Mutating a minibinder against a PUA domain-containing protein from Thermofilaceae

Target sequence: MGEVLSAFELRALEAVILYQLGVEVRLEGASLNVRGVRSRRTSRLKQILLDGKPVITIRANDGFVVPKRDGWEFLARHSDDKRLPCVIVPGDVARFVAEGRTLFSKHVIKAEGEIYPGDEICIKSDNGEIVGSGKALLPGWEMGRIKRGKAVRTR

Starting binder sequence: MVELRAESMEEIREFFKMFGIIDVKIEEIEENKWRAADKSGRRSYIIEYDPEEDVYYIYNIRRRR

Folding the sequences together gives this model.
């Protein structure tokens, strides 16, 4: 469902995704079936759909874009930037993340990109597979360095 | 820093509407430069007009997320 977005609206999404997530993605002119679901009351964007599937939610209170797992896979596939804001974990930890379990700092191999507490980020296995997403609880440079505490609140 | 280019102030207001920023205050801070913020101040943008290109730019002055 959803409505077709104008060229300007697509560029606006590109800009917001870059500003909020640090991801360069091209949507305008990319021959992608990107549509927006709007609030009936305010006309603000609520969700972004790719091929009819919800990939990004836009929060009502602050307009922040929140990708789900499929959203991060979409961004990774269509981004010119090879360093998405991702937290890398071993394969056995990746299985626990895929089950929705909280990611602890001691299990982080490394953080890619620039990550600050509160950021929406992806979680990748060490084989490069995106296995989850969530909110960073530590700055990226501390993850894996400190052995106590949670690193990412998984979604 | 990547800027959103807009052809008119109407497109700038459409940008705010897309993201639910409905109580924006726009105040000129320099010639061809404005600050736009919601009533809380948590979301603020710089709007800049380039007379040579006849285009507006919108960018966030908070750090890139």
């Amino acid at each position: 469902m959803g409505e077709v977005l104008s060229a300007f609206e697509l560029r606006a999404l590109e800009a917001v995704i870059l500003y909020q997530l640090g991801v360069e993605v091209r949507l305008e002119g990319a021959s992608l079936n990107v549509r927006g679901v709007r609030s009936r009351r305010t006309s603000r964007l609520k969700q972004i759909l790719l091929d009819g599937k919800p990939v990004i939610t836009i929060r009502a209170n602050d307009g922040f874009v929140v990708p789900k797992r499929d959203g991060w896979e979409f961004l990774a596939r269509h981004s010119d930037d090879k360093r998405l804001p991702c937290v890398i974990v071993p394969g056995d930890v990746a299985r626990f993340v895929a089950e929705g379990r909280t990611l602890f700092s001691k299990h982080v191999i490394k953080a890619e990109g620039e990550i600050y507490p509160g950021d929406e980020i992806c979680i990748k296995s060490d084989n490069g597979e995106i296995v989850g997403s969530g909110k960073a609880l530590l700055p990226g440079w501390e993850m894996g360095r400190i052995k106590r505490g949670k690193a990412v609140r998984t979604r | 820093m990547v800027e959103l280019r807009a052809e008119s102030m109407e497109e700038i207001r459409e940008f705010f509407k897309m993201f639910g920023i409905i109580d924006v205050k726009i105040e000129e801070i320099e010639e061809n430069k404005w600050r736009a913020a919601d009533k809380s101040g948590r979301r603020s943008y710089i709007i800049e007009y380039d007379p040579e290109e006849d285009v507006y730019y919108i960018y966030n002055i908070r750090r890139r997320r």

The site centered on a helical stretch of the target displaying Phe8, Ala12, Ala15, Val16 and Tyr19, bordered by charged residues such as Glu9, Arg38, Asp62 and Asp119. The 65-residue binder met it mainly with its first strand and first helix. All structures and outcomes were computed, with each effect derived by comparing predicted interfaces, and nothing was measured.

The first variant put tryptophan in place of Arg43, on the binder's fourth strand, where arginine had touched the target's Asp62 and hydrogen-bonded to its backbone. The predicted outcome was a gain of affinity. Trp43 kept the hydrogen bond and lay against the target's Val16 and Gly63, while the binder's Arg42 gained a salt bridge to Asp62. The broad ring probably covered nonpolar surface that arginine had left open. This became the working design.

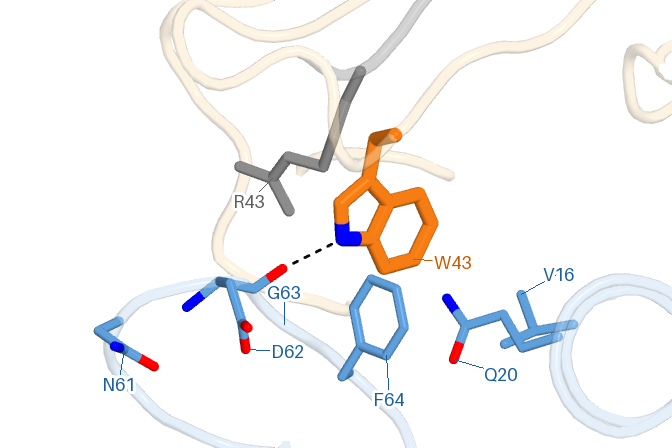
Tryptophan in place of binder Arg43 near target Val16, Asp62 and Gly63, with the old side chain gray, the new one orange and target residues blue. In every panel, a dashed line is a polar contact in that particular model; some don't hold up in repeat predictions, and the text doesn't count them.

Next came lysine in place of the binder's Arg42, a loop residue that paired with the target's Asp62 and leaned on Phe64. The modelled complex was about equally stable following this mutation. Lysine kept both the salt bridge and the Phe64 contact, suggesting that either long, positive side chain could serve. Arginine was retained.

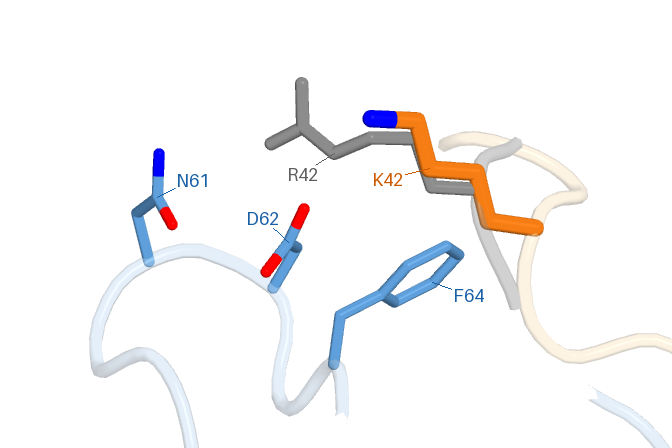
Lysine in place of binder Arg42, with target Asp62 and Phe64.

Phenylalanine was tried in place of Glu3, a residue of the binder's first strand with no consistent target contact. In the prediction, this rendered the binder much less sticky toward the target. Phe3 reached the target's Ala15, but the binder shifted, and its Trp43 and Tyr45 left the target's Val16 and Tyr19, respectively. Accommodating the ring apparently cost more than the new contact returned. The mutation was dropped.

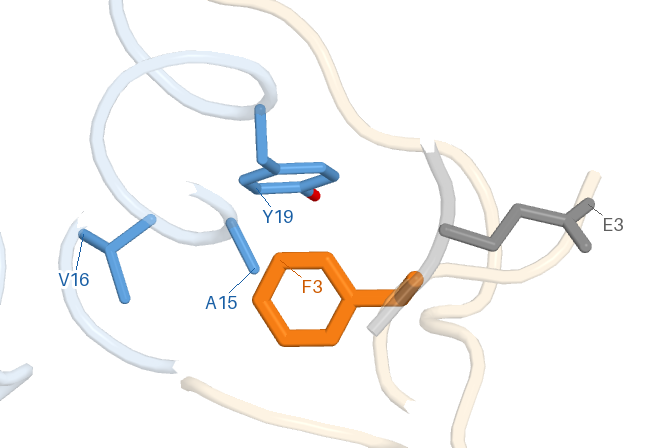
Phenylalanine in place of binder Glu3, with target Ala15, Val16 and Tyr19.

Binding was then evaluated for leucine in place of Asn60, which sat on the binder's fifth strand against the target's Tyr19. The mutation was predicted to help. Leu60 touched the target's Ala15 and Val16 as well as Tyr19, and the binder's Val2 also settled against Tyr19. Leucine is close to asparagine in size but has no polar amide to bury, which likely suited this hydrophobic patch. It joined Trp43 in the working design.

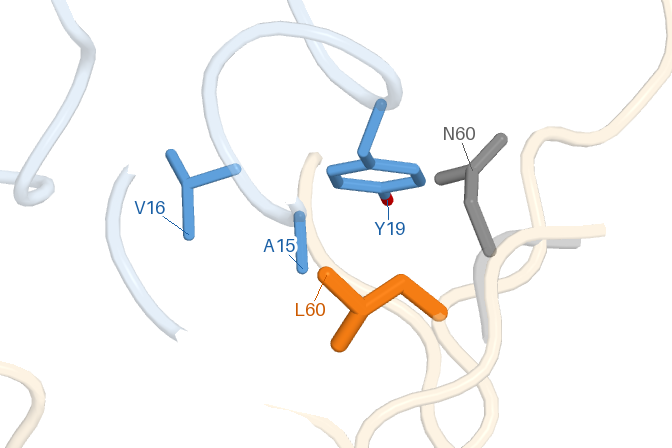
Leucine in place of binder Asn60, with target Ala15, Val16 and Tyr19.

One variant combined glutamine in place of Ala6, aspartate in place of Glu14 and leucine in place of Lys17. Binder Ala6 had only grazed the target's Phe8, and Lys17 had touched its Ser43. Binder Glu14, on the first helix, had rested on Phe8 and paired with Arg38, close to the like-charged Glu9. The model suggested that the combination severely hindered recognition of the target. It could not place the binder with confidence, so no new contacts could be read and no single mutation blamed. All three were discarded.

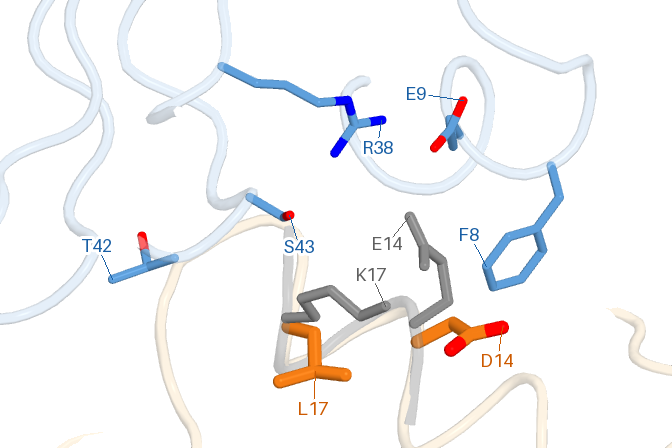
Aspartate in place of binder Glu14 and leucine in place of Lys17, with target Phe8, Glu9, Arg38 and Ser43.

Aspartate in place of Glu14 appeared again, with leucine in place of Val2 and phenylalanine in place of Met18. Binder Val2 had touched the target's Ala15, Leu18 and Tyr19. Binder Met18 had nestled among the target's Glu9, Ala12 and Leu45, with a backbone hydrogen bond to Leu45. The predicted outcome was a large loss of affinity. Leu2 missed Leu18, Asp14 made no lasting contact, and Phe18 kept the backbone bond but traded Ala12 for Leu5 and Arg38. Aspartate may have been too short or the other two too bulky, but their effects were not separated. None was kept.

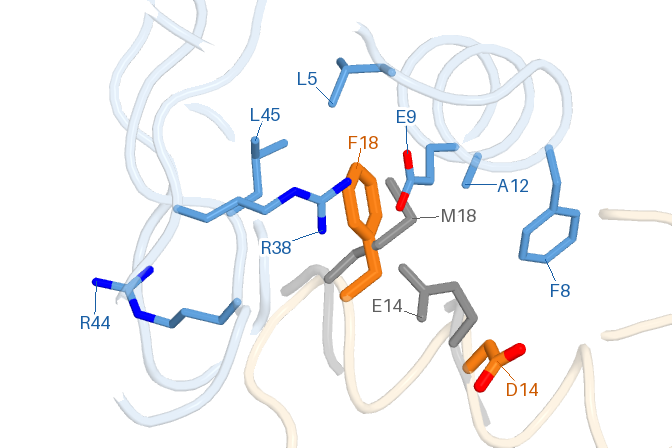
Phenylalanine in place of binder Met18 and aspartate in place of Glu14, with target Phe8, Glu9, Ala12, Arg38 and Leu45.

Asparagine was put in place of Ser44, which brushed the target's Tyr19 from the binder's fourth strand. Following this mutation, the complex was predicted to be about as stable as before. Asn44 was just as lightly engaged with Tyr19, so the exchange of polar groups probably altered little. Serine stayed.

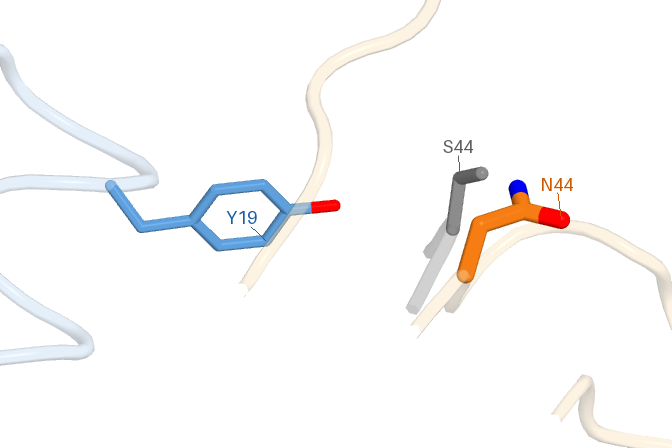
Asparagine in place of binder Ser44, with target Tyr19.

Asparagine was also tried in place of the binder's Glu11, which lay against the target's Phe8 from the first helix. This left the modelled binder no more or less sticky. Asn11 still touched Phe8, so a negative charge seemed unnecessary here. The salt bridge from binder Glu14 to target Arg38 disappeared without evident cost. The working design was unchanged.

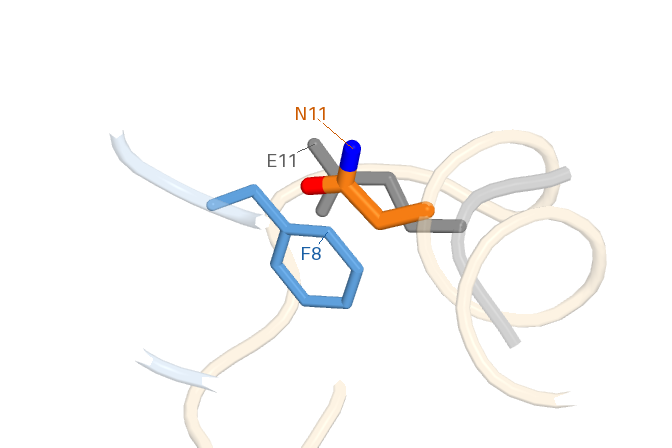
Asparagine in place of binder Glu11, with target Phe8.

Binding was evaluated for glutamine in place of the binder's Ser44, again at the fringe of the target's Tyr19. It neither helped nor hurt predicted binding. The longer amide still only skimmed the ring, suggesting that extra reach offered little here. It was not adopted.

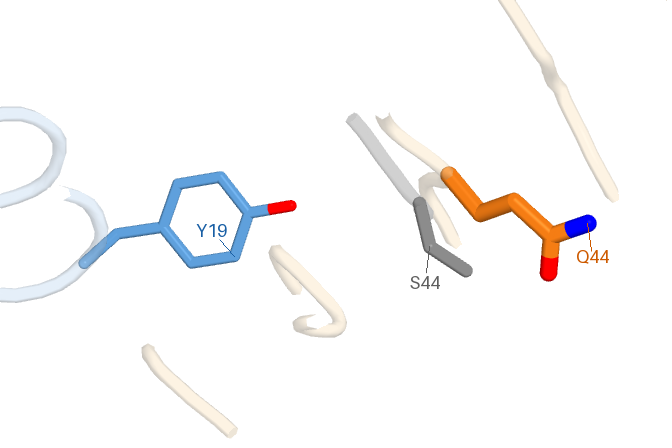
Glutamine in place of binder Ser44, with target Tyr19.

Another variant had asparagine in place of Leu4, which extended from the binder's first strand onto the target's Phe8, Arg11, Ala12 and Ala15. The model suggested that this greatly hindered recognition, and it found no reliable binding arrangement. With no contacts to inspect, the reason was uncertain, but an amide would be a poor substitute for leucine on such a largely nonpolar surface. Leucine was retained.

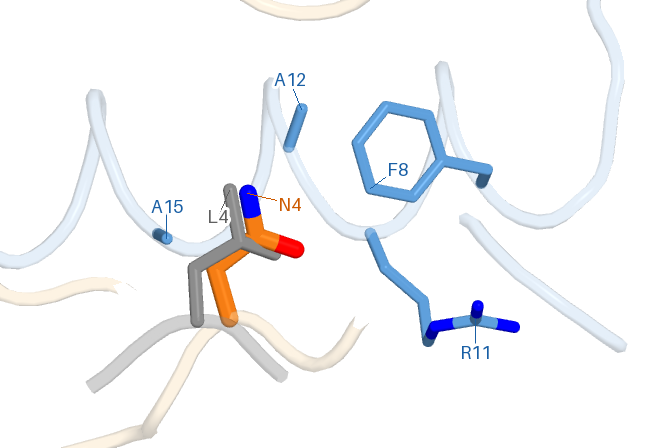
Asparagine in place of binder Leu4, with target Phe8, Arg11, Ala12 and Ala15.

On the same strand, arginine went in place of Val2, which had sat against the target's Ala15, Leu18 and Tyr19. The predicted outcome was a loss of affinity. Arg2 formed a salt bridge with the target's Glu14 but gave up all of valine's packing, and the binder's Arg5 lost its backbone hydrogen bond to the target's Arg11. An ion pair, weakened by surrounding water, probably could not replace that close fit. Valine stayed.

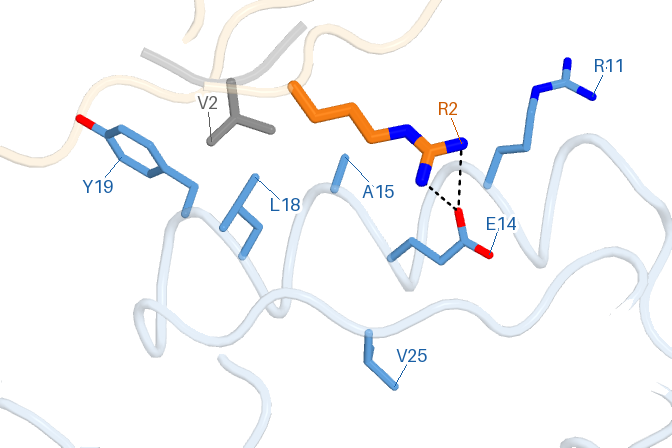
Arginine in place of binder Val2, with target Glu14, Ala15, Leu18 and Tyr19.

Phenylalanine in place of Ser44 was combined with methionine in place of Arg62 and alanine in place of Arg65. Binder Ser44 had grazed the target's Tyr19. Both arginines, in the binder's tail, had formed salt bridges with the target's Asp119; Arg62 had also hydrogen-bonded to the backbone of Tyr19 and Gln20, and Arg65 had touched Tyr116. Following these mutations, the modelled complex was less stable. Met62 lay against Tyr19 and Phe64 and kept a backbone bond to Tyr19, while Phe44 and Ala65 made no persistent contact. Removing positive charge beside Asp119 was a plausible cause, though not an isolated one. The set was dropped.

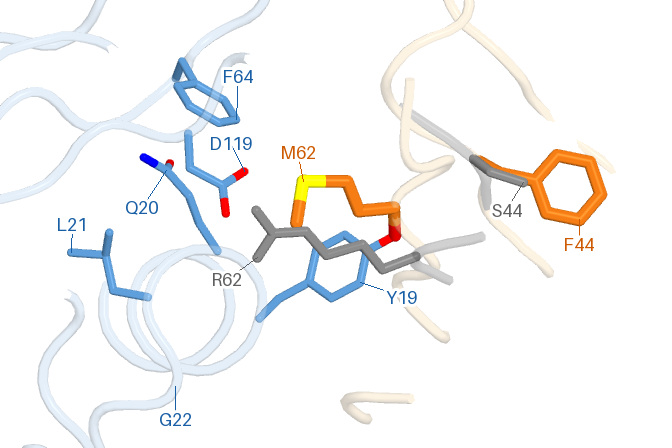
Methionine in place of binder Arg62 and phenylalanine in place of Ser44, with target Tyr19, Gln20, Phe64 and Asp119.

A further variant carried aspartate in place of Glu11, methionine in place of Phe15 and methionine in place of Arg42. Binder Glu11 had touched the target's Phe8, Phe15 had spanned Phe8 and Val16, and Arg42 had engaged Tyr19, Asp62 and Phe64. Together the mutations were predicted to render the binder far less sticky. Asp11 and Met15 touched only Phe8, and Met42 disengaged from the target. Either the lost Val16 packing or the lost Asp62 salt bridge could have contributed. None was carried forward.

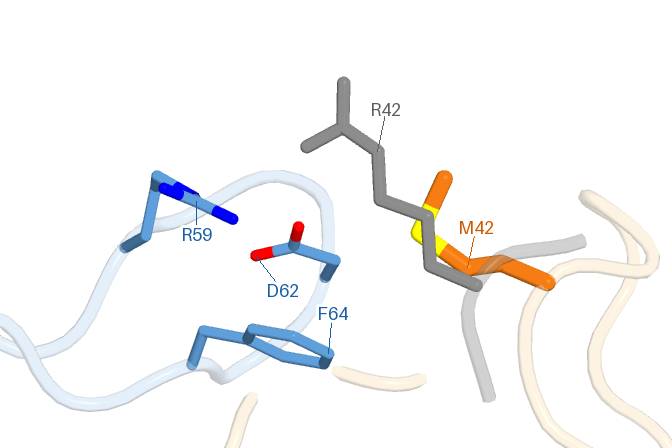
Methionine in place of binder Arg42, with target Arg59, Asp62 and Phe64.

Binding was evaluated for leucine in place of Phe15 alone, the residue of the binder's first helix that bridged the target's Phe8 and Val16. It hurt predicted binding badly. Like methionine before it, leucine kept Phe8 but missed Val16, and the binder's Lys17 came away from the target's Ser43. Hydrophobicity alone seemed insufficient, and the position probably needed the length and flat face of the ring. Phenylalanine was retained.

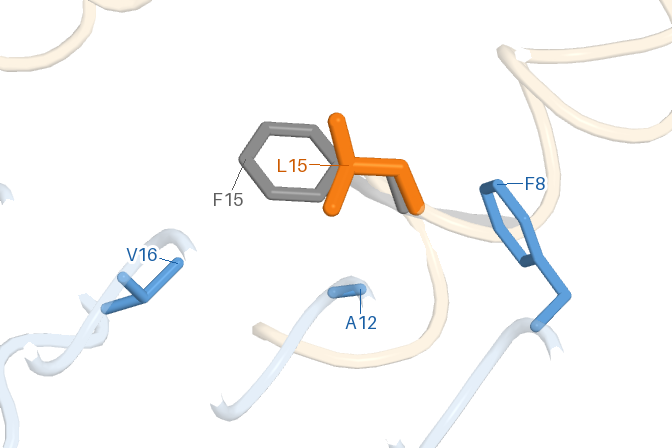
Leucine in place of binder Phe15, with target Phe8, Ala12 and Val16.

Histidine in place of Glu14 was tried with asparagine in place of Ser44 and methionine in place of Tyr45. Binder Glu14 had touched the target's Phe8 and paired with Arg38 while sitting near Glu9, Ser44 had brushed Tyr19, and Tyr45 no longer had a regular contact. The model suggested that the combination greatly enhanced recognition. His14 lay against Phe8 and Glu9 and hydrogen-bonded to Glu9, Asn44 made a backbone hydrogen bond with Tyr19, and Met45 stayed clear of the target. Replacing repulsion between glutamates with a hydrogen bond was a likely contributor, and Asn44 alone had made no difference earlier. Still, neither His14 nor Met45 was tested singly, so the credit belonged to the set. All three entered the working design.

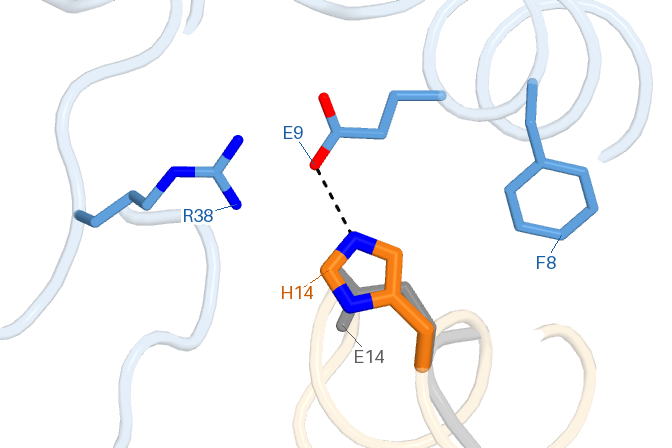
Histidine in place of binder Glu14, with target Phe8, Glu9 and Arg38.

Lysine in place of the binder's Arg42 was revisited in this background, where arginine paired with the target's Asp62, touched Phe64 and made a backbone hydrogen bond with Tyr19. The predicted outcome was essentially no change in affinity. Lysine reproduced these contacts and likewise sat near the target's positive Arg59, again suggesting that the two were interchangeable. Arginine stayed.

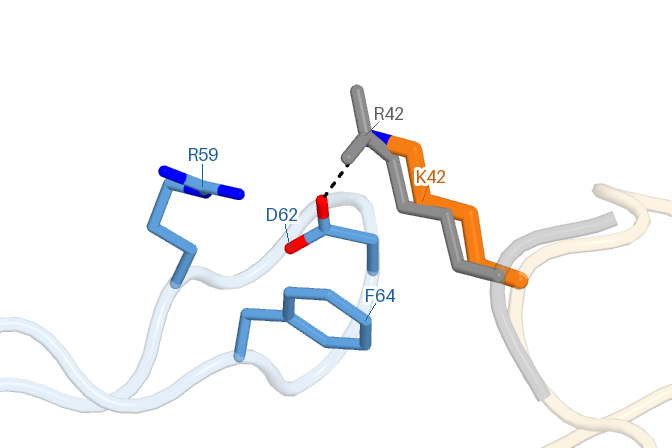
Lysine in place of binder Arg42, with target Arg59, Asp62 and Phe64.

Valine was put in place of Ile12, a residue of the binder's first helix with no sustained target contact. The modelled complex was about equally stable afterward. Val12 also stayed out of the interface, which probably explained why the missing methyl group mattered so little. Isoleucine was kept.

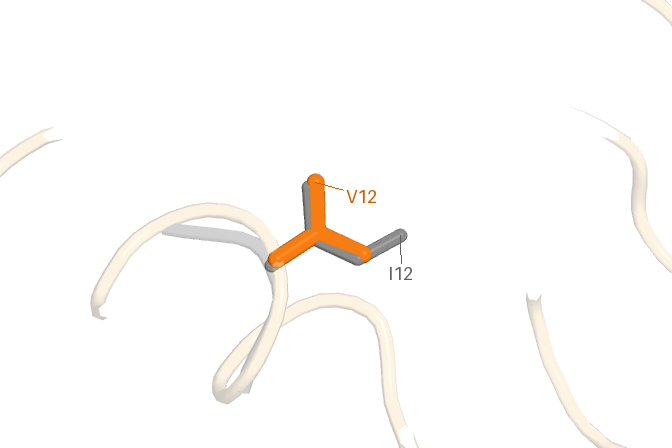
Valine in place of binder Ile12, with no target residue close enough to be drawn.

The best design overall carried His14, Trp43, Asn44, Met45 and Leu60. Its predicted binding was far better than that of the starting design, and its interface was modelled with confidence.

Final binder sequence: MVELRAESMEEIRHFFKMFGIIDVKIEEIEENKWRAADKSGRWNMIIEYDPEEDVYYIYLIRRRR

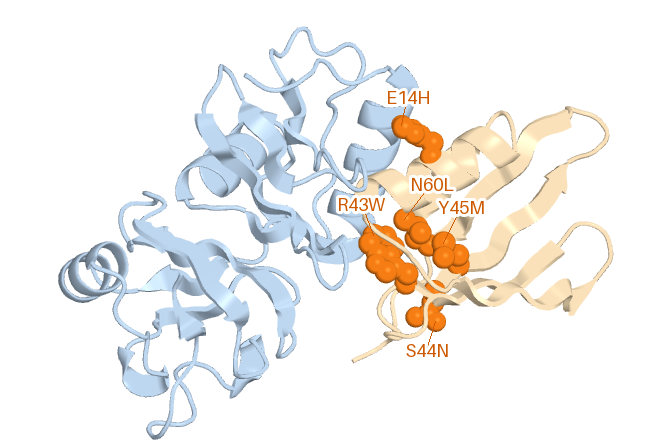
The whole final complex, with the target pale blue, the binder pale orange and side chains that differ from the start shown as orange spheres.

The predictions favored, above all, well-fitted hydrophobic cover for the target's helix from Phe8 to Tyr19. On the binder, that meant compact valine at position 2, leucine at 4 and 60, an aromatic ring at 15 and tryptophan at 43. Binder Met18 and Phe19 extended the packing toward the target's Leu45 and Ile58, though neither was tested alone.

Around this core, the predictions favored histidine at binder position 14 beside the target's Glu9, at least in company with Asn44 and Met45. Either arginine or lysine served at 42, facing the target's Asp62, and grouped mutations gave weaker support for keeping the arginines at 62 and 65 near the target's Asp119 and Glu114. Binder positions 11, 12 and 44 tolerated the modest single mutations tried. The predictions disfavored polar or charged replacements at 2 and 4, a bulky ring at 3 and loss of the ring at 15. Aspartate at 14 remained suspect, having appeared only in combinations that fared badly.